The target is nitrogen regulatory protein P-II from Cetobacterium: MMINRKNVKRMVIYINDSQKNNLQTFLHKIGFHYYTIQSKLEGSWEHGIRHLNNHVWPGSEAVFHLIVSGDKVDLLLKKLKSFRSDLPDNVVMAVLVCPLDDFIYNMQSVDIEADDSTEKVHWLKDASEE

The starting binder is a nanobody, numbered sequentially along its chain: QVQLQESGGGLVQPGGSLRLSCAASGSNFFPGPMGWYRQAPGKQREQVATIKFDGDTDYADSVKGRFTISRDNAKNTVYLQMNSLKPEDTAVYYCNAKIYTEDEDPYYSWGQGTQVTVSS

Predicted complex (target, then binder):
């Protein structure tokens, strides 16, 4: 899939660590393979929900960082909202969509630009599909 | 479109057991909640049991303690173990799943059903 470099958004998803693998599987199965995850984080949320990264619920949180095509944002938000409704009510899940001024990836001299033949080759490899 | 296929129905005596299976097949999809519903002649379809992707379950009161739902996420398959069957459990059992794909709104897919008959 070719990413339009002039129309991309950063999406940031905060979620309870207990649902990290489910969200990762969800994103992969519906075509969103490129993200960075920070996990085992501490956080504080409304209604007294605290993620203190210990063995007591609600434990810890994870943050997914995605770059997505701007024309796919609205549909992905619908799916994430529906996915959230499938989770337990007391699980934190928050989604941010942030504008980007510019986006550069694949900094090797052979794999520059949005050429279909080079954009998926090296460092965008999906490690979760083993 | 994602297809659901039930199997494992049949004729069984009261007190007996059956295990239903339902496999979802297709390309590039995520099955969210999956479940079993049933419809007896002349009655409306009712929920029997549901299971979320993370394993969280919900059961109709009439089947609690007798039926167990489970899922194998690697195979996109949901199971219903039905023990201590009663004539009142006689119905067509339908598999259902909430389906996520890349290009469509989430939707529910239904199987064609499998007959369970509990009779002496």
């Amino acid at each position: 899939m070719m990413i339009n470099r002039k129309n991309v958004k950063r999406m940031v998803i905060y979620i309870n660590d207990s649902q990290k693998n489910n969200l990762q599987t969800f994103l992969h199965k519906i075509g969103f393979h490129y993200y960075t995850i920070q996990s085992k984080l501490e956080g504080s949320w409304e209604h007294g929900i605290r993620h203190l990264n210990n063995h007591v619920w609600p434990g810890s949180e994870a943050v997914f960082h995605l770059i997505v095509s701007g024309d796919k944002v609205d549909l992905l938000l619908k799916k994430l909202k529906s996915f959230r409704s499938d989770l337990p009510d007391n699980v934190v899940m928050a989604v941010l969509v942030c504008p980007l001024d510019d986006f550069i990836y694949n900094m090797q001299s052979v794999d520059i630009e949005a050429d279909d033949s080079t954009e998926k080759v090296h460092w965008l490899k999906d490690a979760s599909e083993e | 479109q994602v297809q659901l296929q039930e199997s494992g129905g049949g004729l069984v005596q009261p007190g007996g057991s059956l295990r239903l299976s339902c496999a979802a097949s297709g390309s590039n999809f995520f099955p969210g909640p999956m479940g079993w519903y049933r419809q007896a002649p002349g009655k409306q379809r009712e929920q029997v049991a549901t299971i979320k992707f993370d394993g969280d379950t919900d059961y109709a009161d009439s089947v609690k303690g007798r039926f167990t739902i489970s899922r194998d996420n690697a195979k996109n398959t949901v199971y219903l173990q039905m023990n201590s069957l009663k004539p009142e459990d006689t119905a067509v059992y339908y598999c259902n799943a909430k389906i996520y794909t890349e290009d469509e709104d989430p939707y529910y897919s239904w199987g064609q059903g499998t007959q369970v008959t509990v009779s002496s």

All structures here are computed rather than measured, as is every verdict on whether a mutation strengthens, weakens or maintains binding.

## Step 1: N28E and F30E

Problem: In the binder's CDR1, N28 grazes target K29, while F30 nestles against target T25, F26, K29 and F83. Would you keep the N28E, F30E variant or drop it?

Solution: Drop it; predicted binding suffers badly, and no reliable complex emerges. Putting a charge against two target phenylalanines is probably costly, though this step cannot separate the mutations.

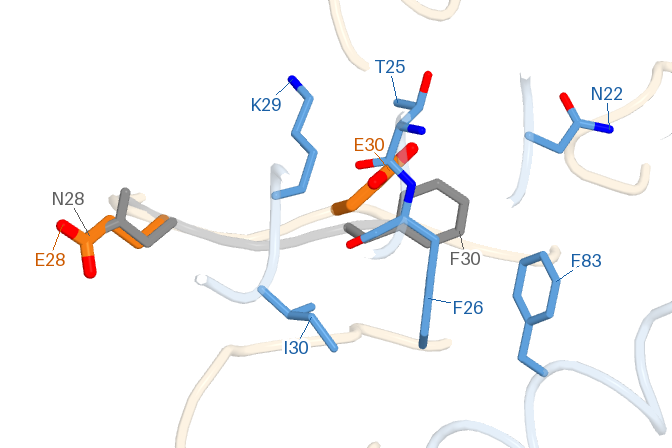
F30E and N28E, overlaid on the earlier pose near target T25, F26, K29 and F83, with old side chains gray, new ones orange and target residues blue. Here and below, any dashes link polar atoms that lie close in one sampled model; the description keeps to bonds found in a majority of the models.

## Step 2: K52T and D54N

Problem: In CDR2, binder K52 lies against target D86 and hydrogen-bonds to its backbone. Binder D54 only brushes target Q19 and N22. Would K52T with D54N disrupt binding?

Solution: Yes, predicted binding is severely disrupted, with no dependable placement. Threonine may be too short to reach target D86, but D54N could share the blame.

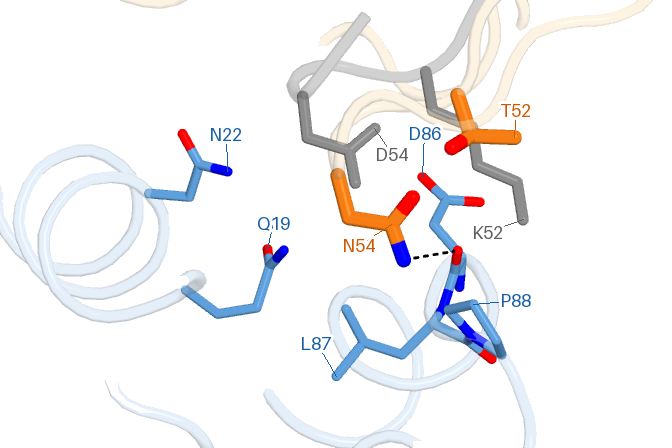
K52T and D54N with target Q19, N22 and D86.

## Step 3: F30Y

Problem: F30Y adds a hydroxyl to the binder ring that sits among target T25, F26, K29 and F83. Is this variant going to bind worse?

Solution: Yes, it is predicted to be far worse, and its position on the target becomes uncertain. The ring tip may have no room for a hydroxyl, or no partner to repay the cost of burying one.

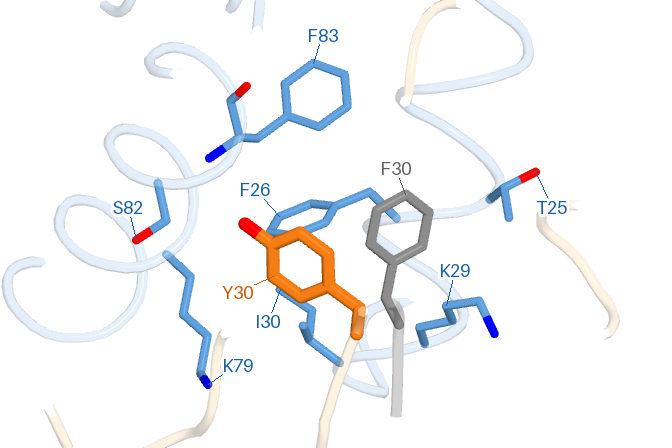
F30Y with target T25, F26, K29 and F83.

## Step 4: F30Y and F53N

Problem: Binder F30 touches the patch around target F26, and F53 in CDR2 rests on target N22 and T25. Would you keep a variant with F30Y and F53N?

Solution: Drop it; computed binding falls steeply, leaving no credible arrangement. F30Y does that alone, so we learn little about asparagine at binder position 53.

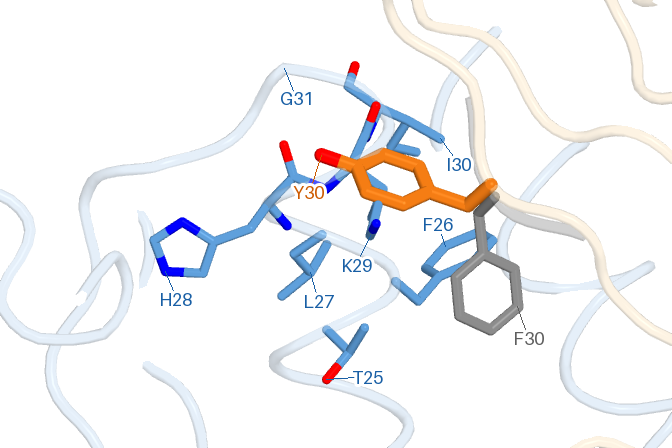
F30Y, overlaid on the earlier pose near target T25, F26 and K29.

## Step 5: Y100S and D105E

Problem: In CDR3, binder Y100 contacts target F26, K79, S82 and F83. It hydrogen-bonds to the backbone of S82 and F83, and to the side chains of S82 and D86. Binder D105 forms a salt bridge with target K78. Would Y100S with D105E disrupt binding?

Solution: No, predicted binding looks about the same, so the running best remains the starting design. Binder S100 touches only target F26, while E105 keeps the salt bridge and lies against target L75 and K78. Binder K98 gains a hydrogen bond to target S85, and binder K52 loses its bond to the D86 backbone. The longer glutamate may offset the missing ring, but neither mutation is tried alone.

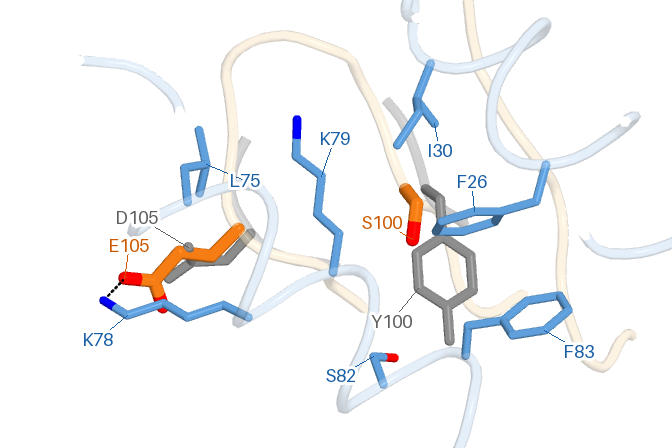
Y100S and D105E with target F26, L75, K78 and S82.

## Step 6: F29M and Y100E

Problem: Binder F29, in CDR1, shares a backbone-to-backbone hydrogen bond with target K29. Binder Y100 reaches from target F26 to D86. Is the F29M, Y100E variant going to bind worse?

Solution: Yes, the prediction is worse. Binder M29 keeps the backbone bond. E100 still touches target F26 and bonds to S82, but brings a negative charge near target D86. Binder E102 and P106 lose contacts with target K79 as E104 gains one, and binder K52 loses its bond to D86. Charge repulsion is a plausible cause, though it is not isolated.

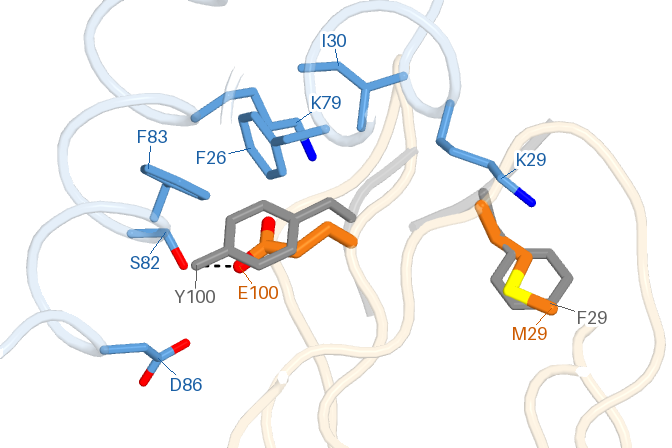
F29M and Y100E with target F26, K29, S82 and D86.

## Step 7: P106S

Problem: Binder P106, in CDR3, leans on target K79 and S82. Would you keep the P106S variant or drop it?

Solution: Drop it; modelled binding suffers greatly. Serine hardly reaches target S82, binder Y100 loses its contact with K79, and binder K52 loses its bond to D86. Binder F53 shifts from target T25 toward F83, D86 and L87. Such distant changes suggest that proline's rigid ring helps seat the whole binder.

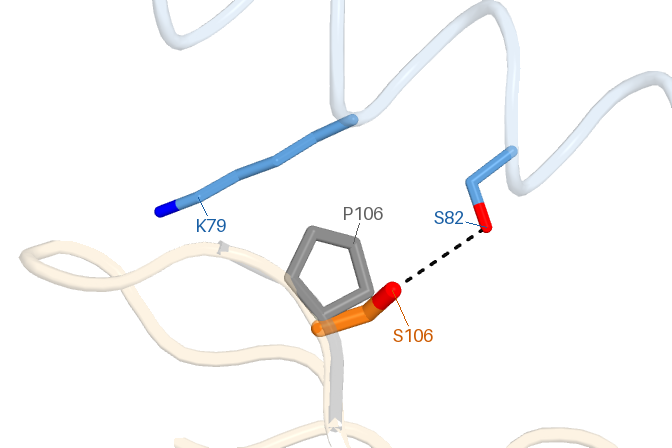
P106S with target K79 and S82.

## Step 8: Y100P

Problem: Binder Y100 supplies both ring contacts and hydrogen bonds around target S82 and F83. Would Y100P disrupt binding?

Solution: Yes, heavily, according to the prediction, which finds no convincing complex. Proline cannot donate hydrogen bonds and restricts the backbone, so it may distort CDR3.

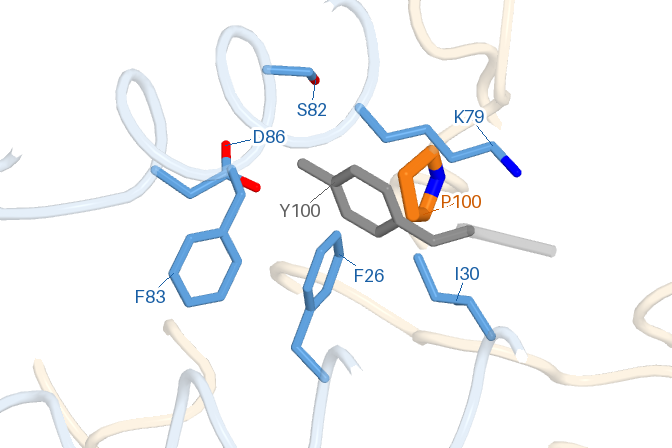
Y100P, overlaid on the earlier pose near target F26, S82, F83 and D86.

## Step 9: P33G and T101I

Problem: Binder P33, in CDR1, sits against target D86. Binder T101, in CDR3, hydrogen-bonds through its backbone to target K79. Is the P33G, T101I variant going to bind worse?

Solution: Yes, it is expected to be much worse, and it cannot be placed with confidence. Glycine removes a contact surface and may loosen CDR1. Isoleucine could in principle keep a backbone bond, but its part in the result is unknown.

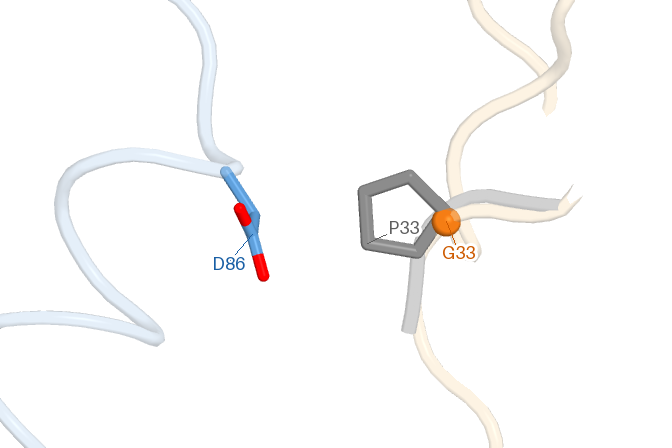
P33G, overlaid on the earlier pose beside target D86.

## Step 10: P33D

Problem: P33D alone replaces the binder proline that touches target D86. Would you keep this variant?

Solution: Drop it; predicted binding declines. The new aspartate sits close to target D86, binder K52 loses its backbone bond there, and binder F53 leaves target T25. The two acids probably repel, and proline's stiffness may be missed too.

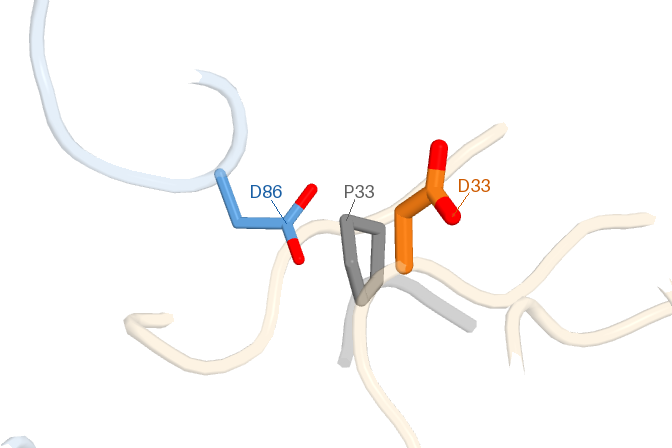
P33D beside target D86.

## Step 11: F30E

Problem: Binder F30, which contacts target T25, F26, K29 and F83, now becomes glutamate without any other mutation. Would F30E disrupt binding?

Solution: Yes, the computed loss is large, with no trustworthy complex. F30E is therefore enough to account for step 1. Even with target K29 nearby, this patch seems to need a nonpolar partner.

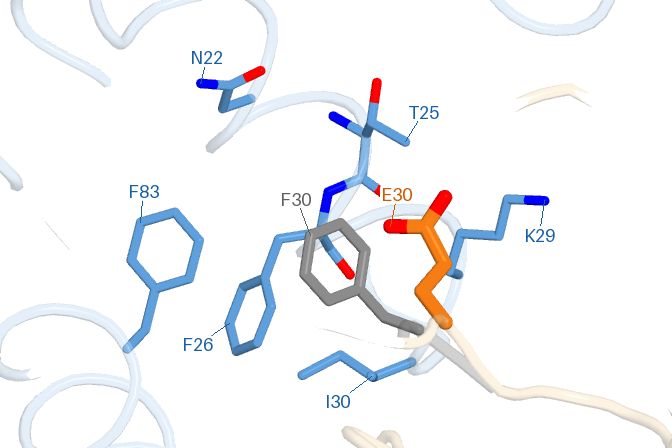
F30E, overlaid on the earlier pose near target T25, F26, K29 and F83.

## Step 12: Y100F

Problem: Binder Y100 lays its ring against target F26 and F83 and forms hydrogen bonds around S82 and D86. Y100F removes only the hydroxyl. Is this variant going to bind worse?

Solution: Yes, far worse in the prediction, which settles on no reliable arrangement. A bulky ring may fit here only when its tip can hydrogen-bond. Those bonds cannot be indispensable, however, since the serine variant of step 5 holds level without them.

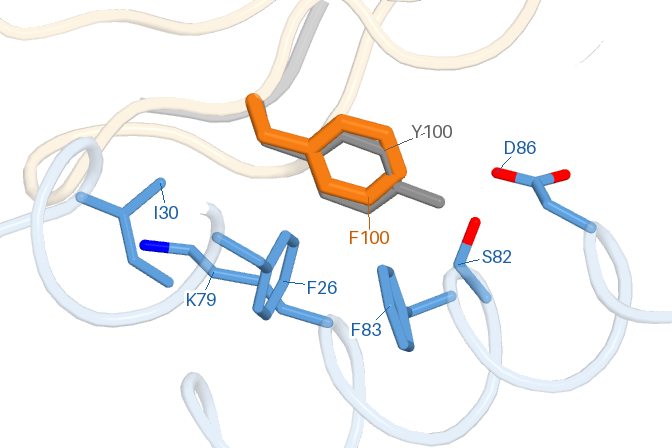
Y100F, overlaid on the earlier pose near target F26, S82, F83 and D86.

## Step 13: F30N and F53R

Problem: Binder F30 covers target F26 and F83, and binder F53 meets target N22 and T25. Would you keep a variant with F30N and F53R?

Solution: Drop it; predicted binding deteriorates sharply, and the binder's placement is unresolved. Both aromatic contacts are replaced at once. The result fits position 30's apparent dislike of polar groups, but arginine's effect cannot be separated.

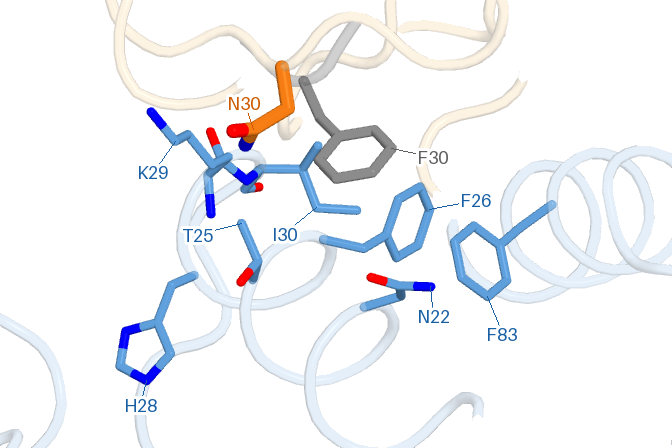
F30N, overlaid on the earlier pose near target T25, F26 and F83.

## Step 14: Y100R

Problem: Binder Y100 touches target F26, K79 and F83 and hydrogen-bonds to the acidic D86. Would Y100R disrupt binding?

Solution: Yes, modelled binding is badly disrupted, and no firm complex results. Arginine could in principle pair with target D86, but binder K98 already does. A second positive charge may also sit poorly near target K79 and the phenylalanines.

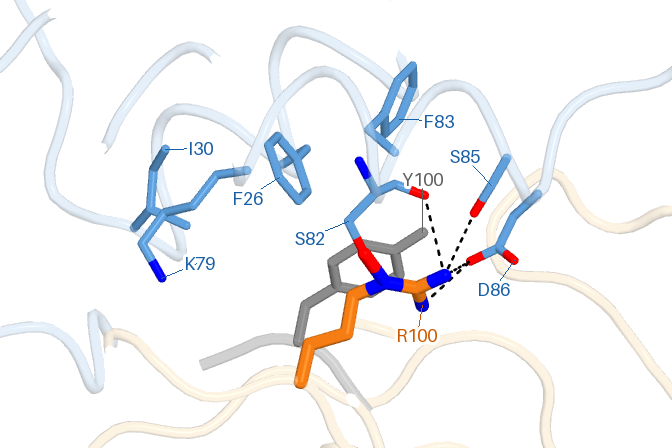
Y100R with target F26, K79, F83 and D86.

## Step 15: F53Y

Problem: Binder F53 rests on target N22 and T25, two polar helix residues. Is the F53Y variant going to bind worse?

Solution: No, it is predicted to bind better, and it becomes the running best. Y53 stays against target N22, loses T25 and shows no new hydrogen bond, so the contacts do not explain the gain. A hydroxyl may simply suit these polar surroundings.

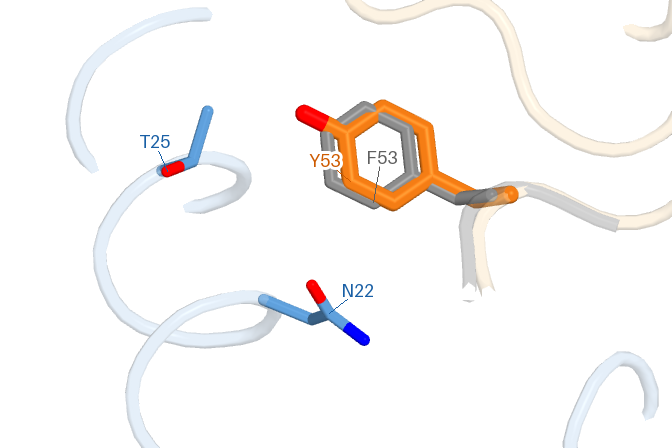
F53Y with target N22 and T25.

## Step 16: F29M and P31V

Problem: In the running best, binder F29 only skims target K29, and its CDR1 neighbor P31 has no consistent target contact. Would you keep a variant that adds F29M and P31V?

Solution: Keep it; predicted binding improves, and both mutations join F53Y in the running best. Binder M29 restores the backbone-to-backbone bond with target K29, while V31 still makes no lasting contact. Binder K98 loses a bond to the target S82 backbone, and Y100 no longer rests on target F83. CDR1 may have settled into a more favorable shape, but neither mutation can take the credit alone.

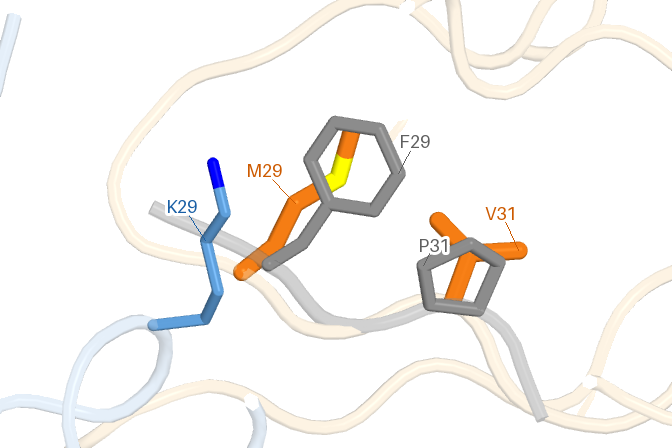
F29M and P31V with target K29.

## Step 17: F30Y

Problem: Binder F30, now between M29 and V31, still contacts target T25, F26, K29 and F83. Would F30Y disrupt binding in this setting?

Solution: Yes, predicted binding again drops steeply, with no secure placement. Seeing this in two backgrounds suggests that the target patch itself rejects the hydroxyl.

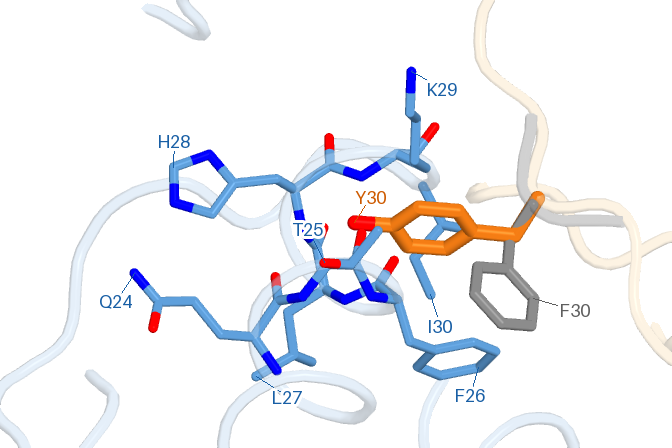
F30Y, overlaid on the earlier pose near target T25, F26 and K29.

## Step 18: E102L and P106F

Problem: In CDR3, binder E102 touches target I30, forms a salt bridge with K72 and bonds through its backbone to K79. Binder P106 lies against target K79 and S82. Is the E102L, P106F variant going to bind worse?

Solution: Yes, the computed result is worse. Binder L102 keeps the I30 contact and backbone bond but loses the salt bridge, and F106 touches only target S82. Binder M29 loses its backbone bond, although K52 gains contact with target D86 and E104 bonds to target K79. The lost charge pair, the lost proline or both could be responsible.

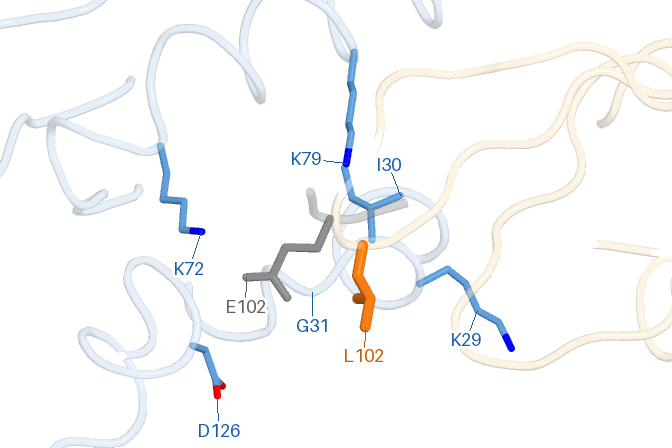
E102L with target I30, K72 and K79.

## What the target asks of a binder

The best design overall carries F29M, P31V and F53Y. It is predicted to bind better than the start, with a moderately confident interface.

Its sequence is: QVQLQESGGGLVQPGGSLRLSCAASGSNMFVGPMGWYRQAPGKQREQVATIKYDGDTDYADSVKGRFTISRDNAKNTVYLQMNSLKPEDTAVYYCNAKIYTEDEDPYYSWGQGTQVTVSS

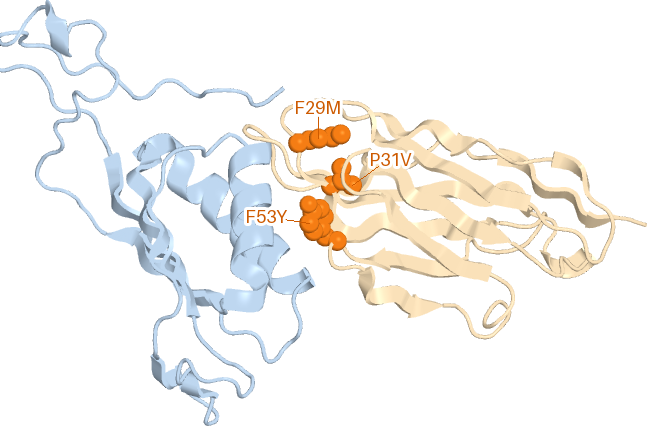
The final complex, with the target pale blue, the binder pale orange and side chains that differ from the start as orange spheres.

The predictions favor a binder that matches each part of this helical surface. Against target T25, F26, K29 and F83, they favor phenylalanine at binder position 30, where even tyrosine is too great a change. At binder position 100, they favor tyrosine, with its ring on target F26 and hydrogen bonds around S82 and D86. Serine holds level there in the company of D105E, while phenylalanine, proline and arginine do not.

Around those rings, the best model pairs opposite charges: binder K98 with target D86, E102 with target K72, and D105 with target K78. These pairs are not tested singly. The predictions also favor prolines at binder positions 33 and 106, tyrosine at 53 beside target N22, and methionine at 29 together with valine at 31.

They argue against polar groups at binder position 30, acidic side chains next to target D86, and giving up the prolines that appear to hold the loops in place.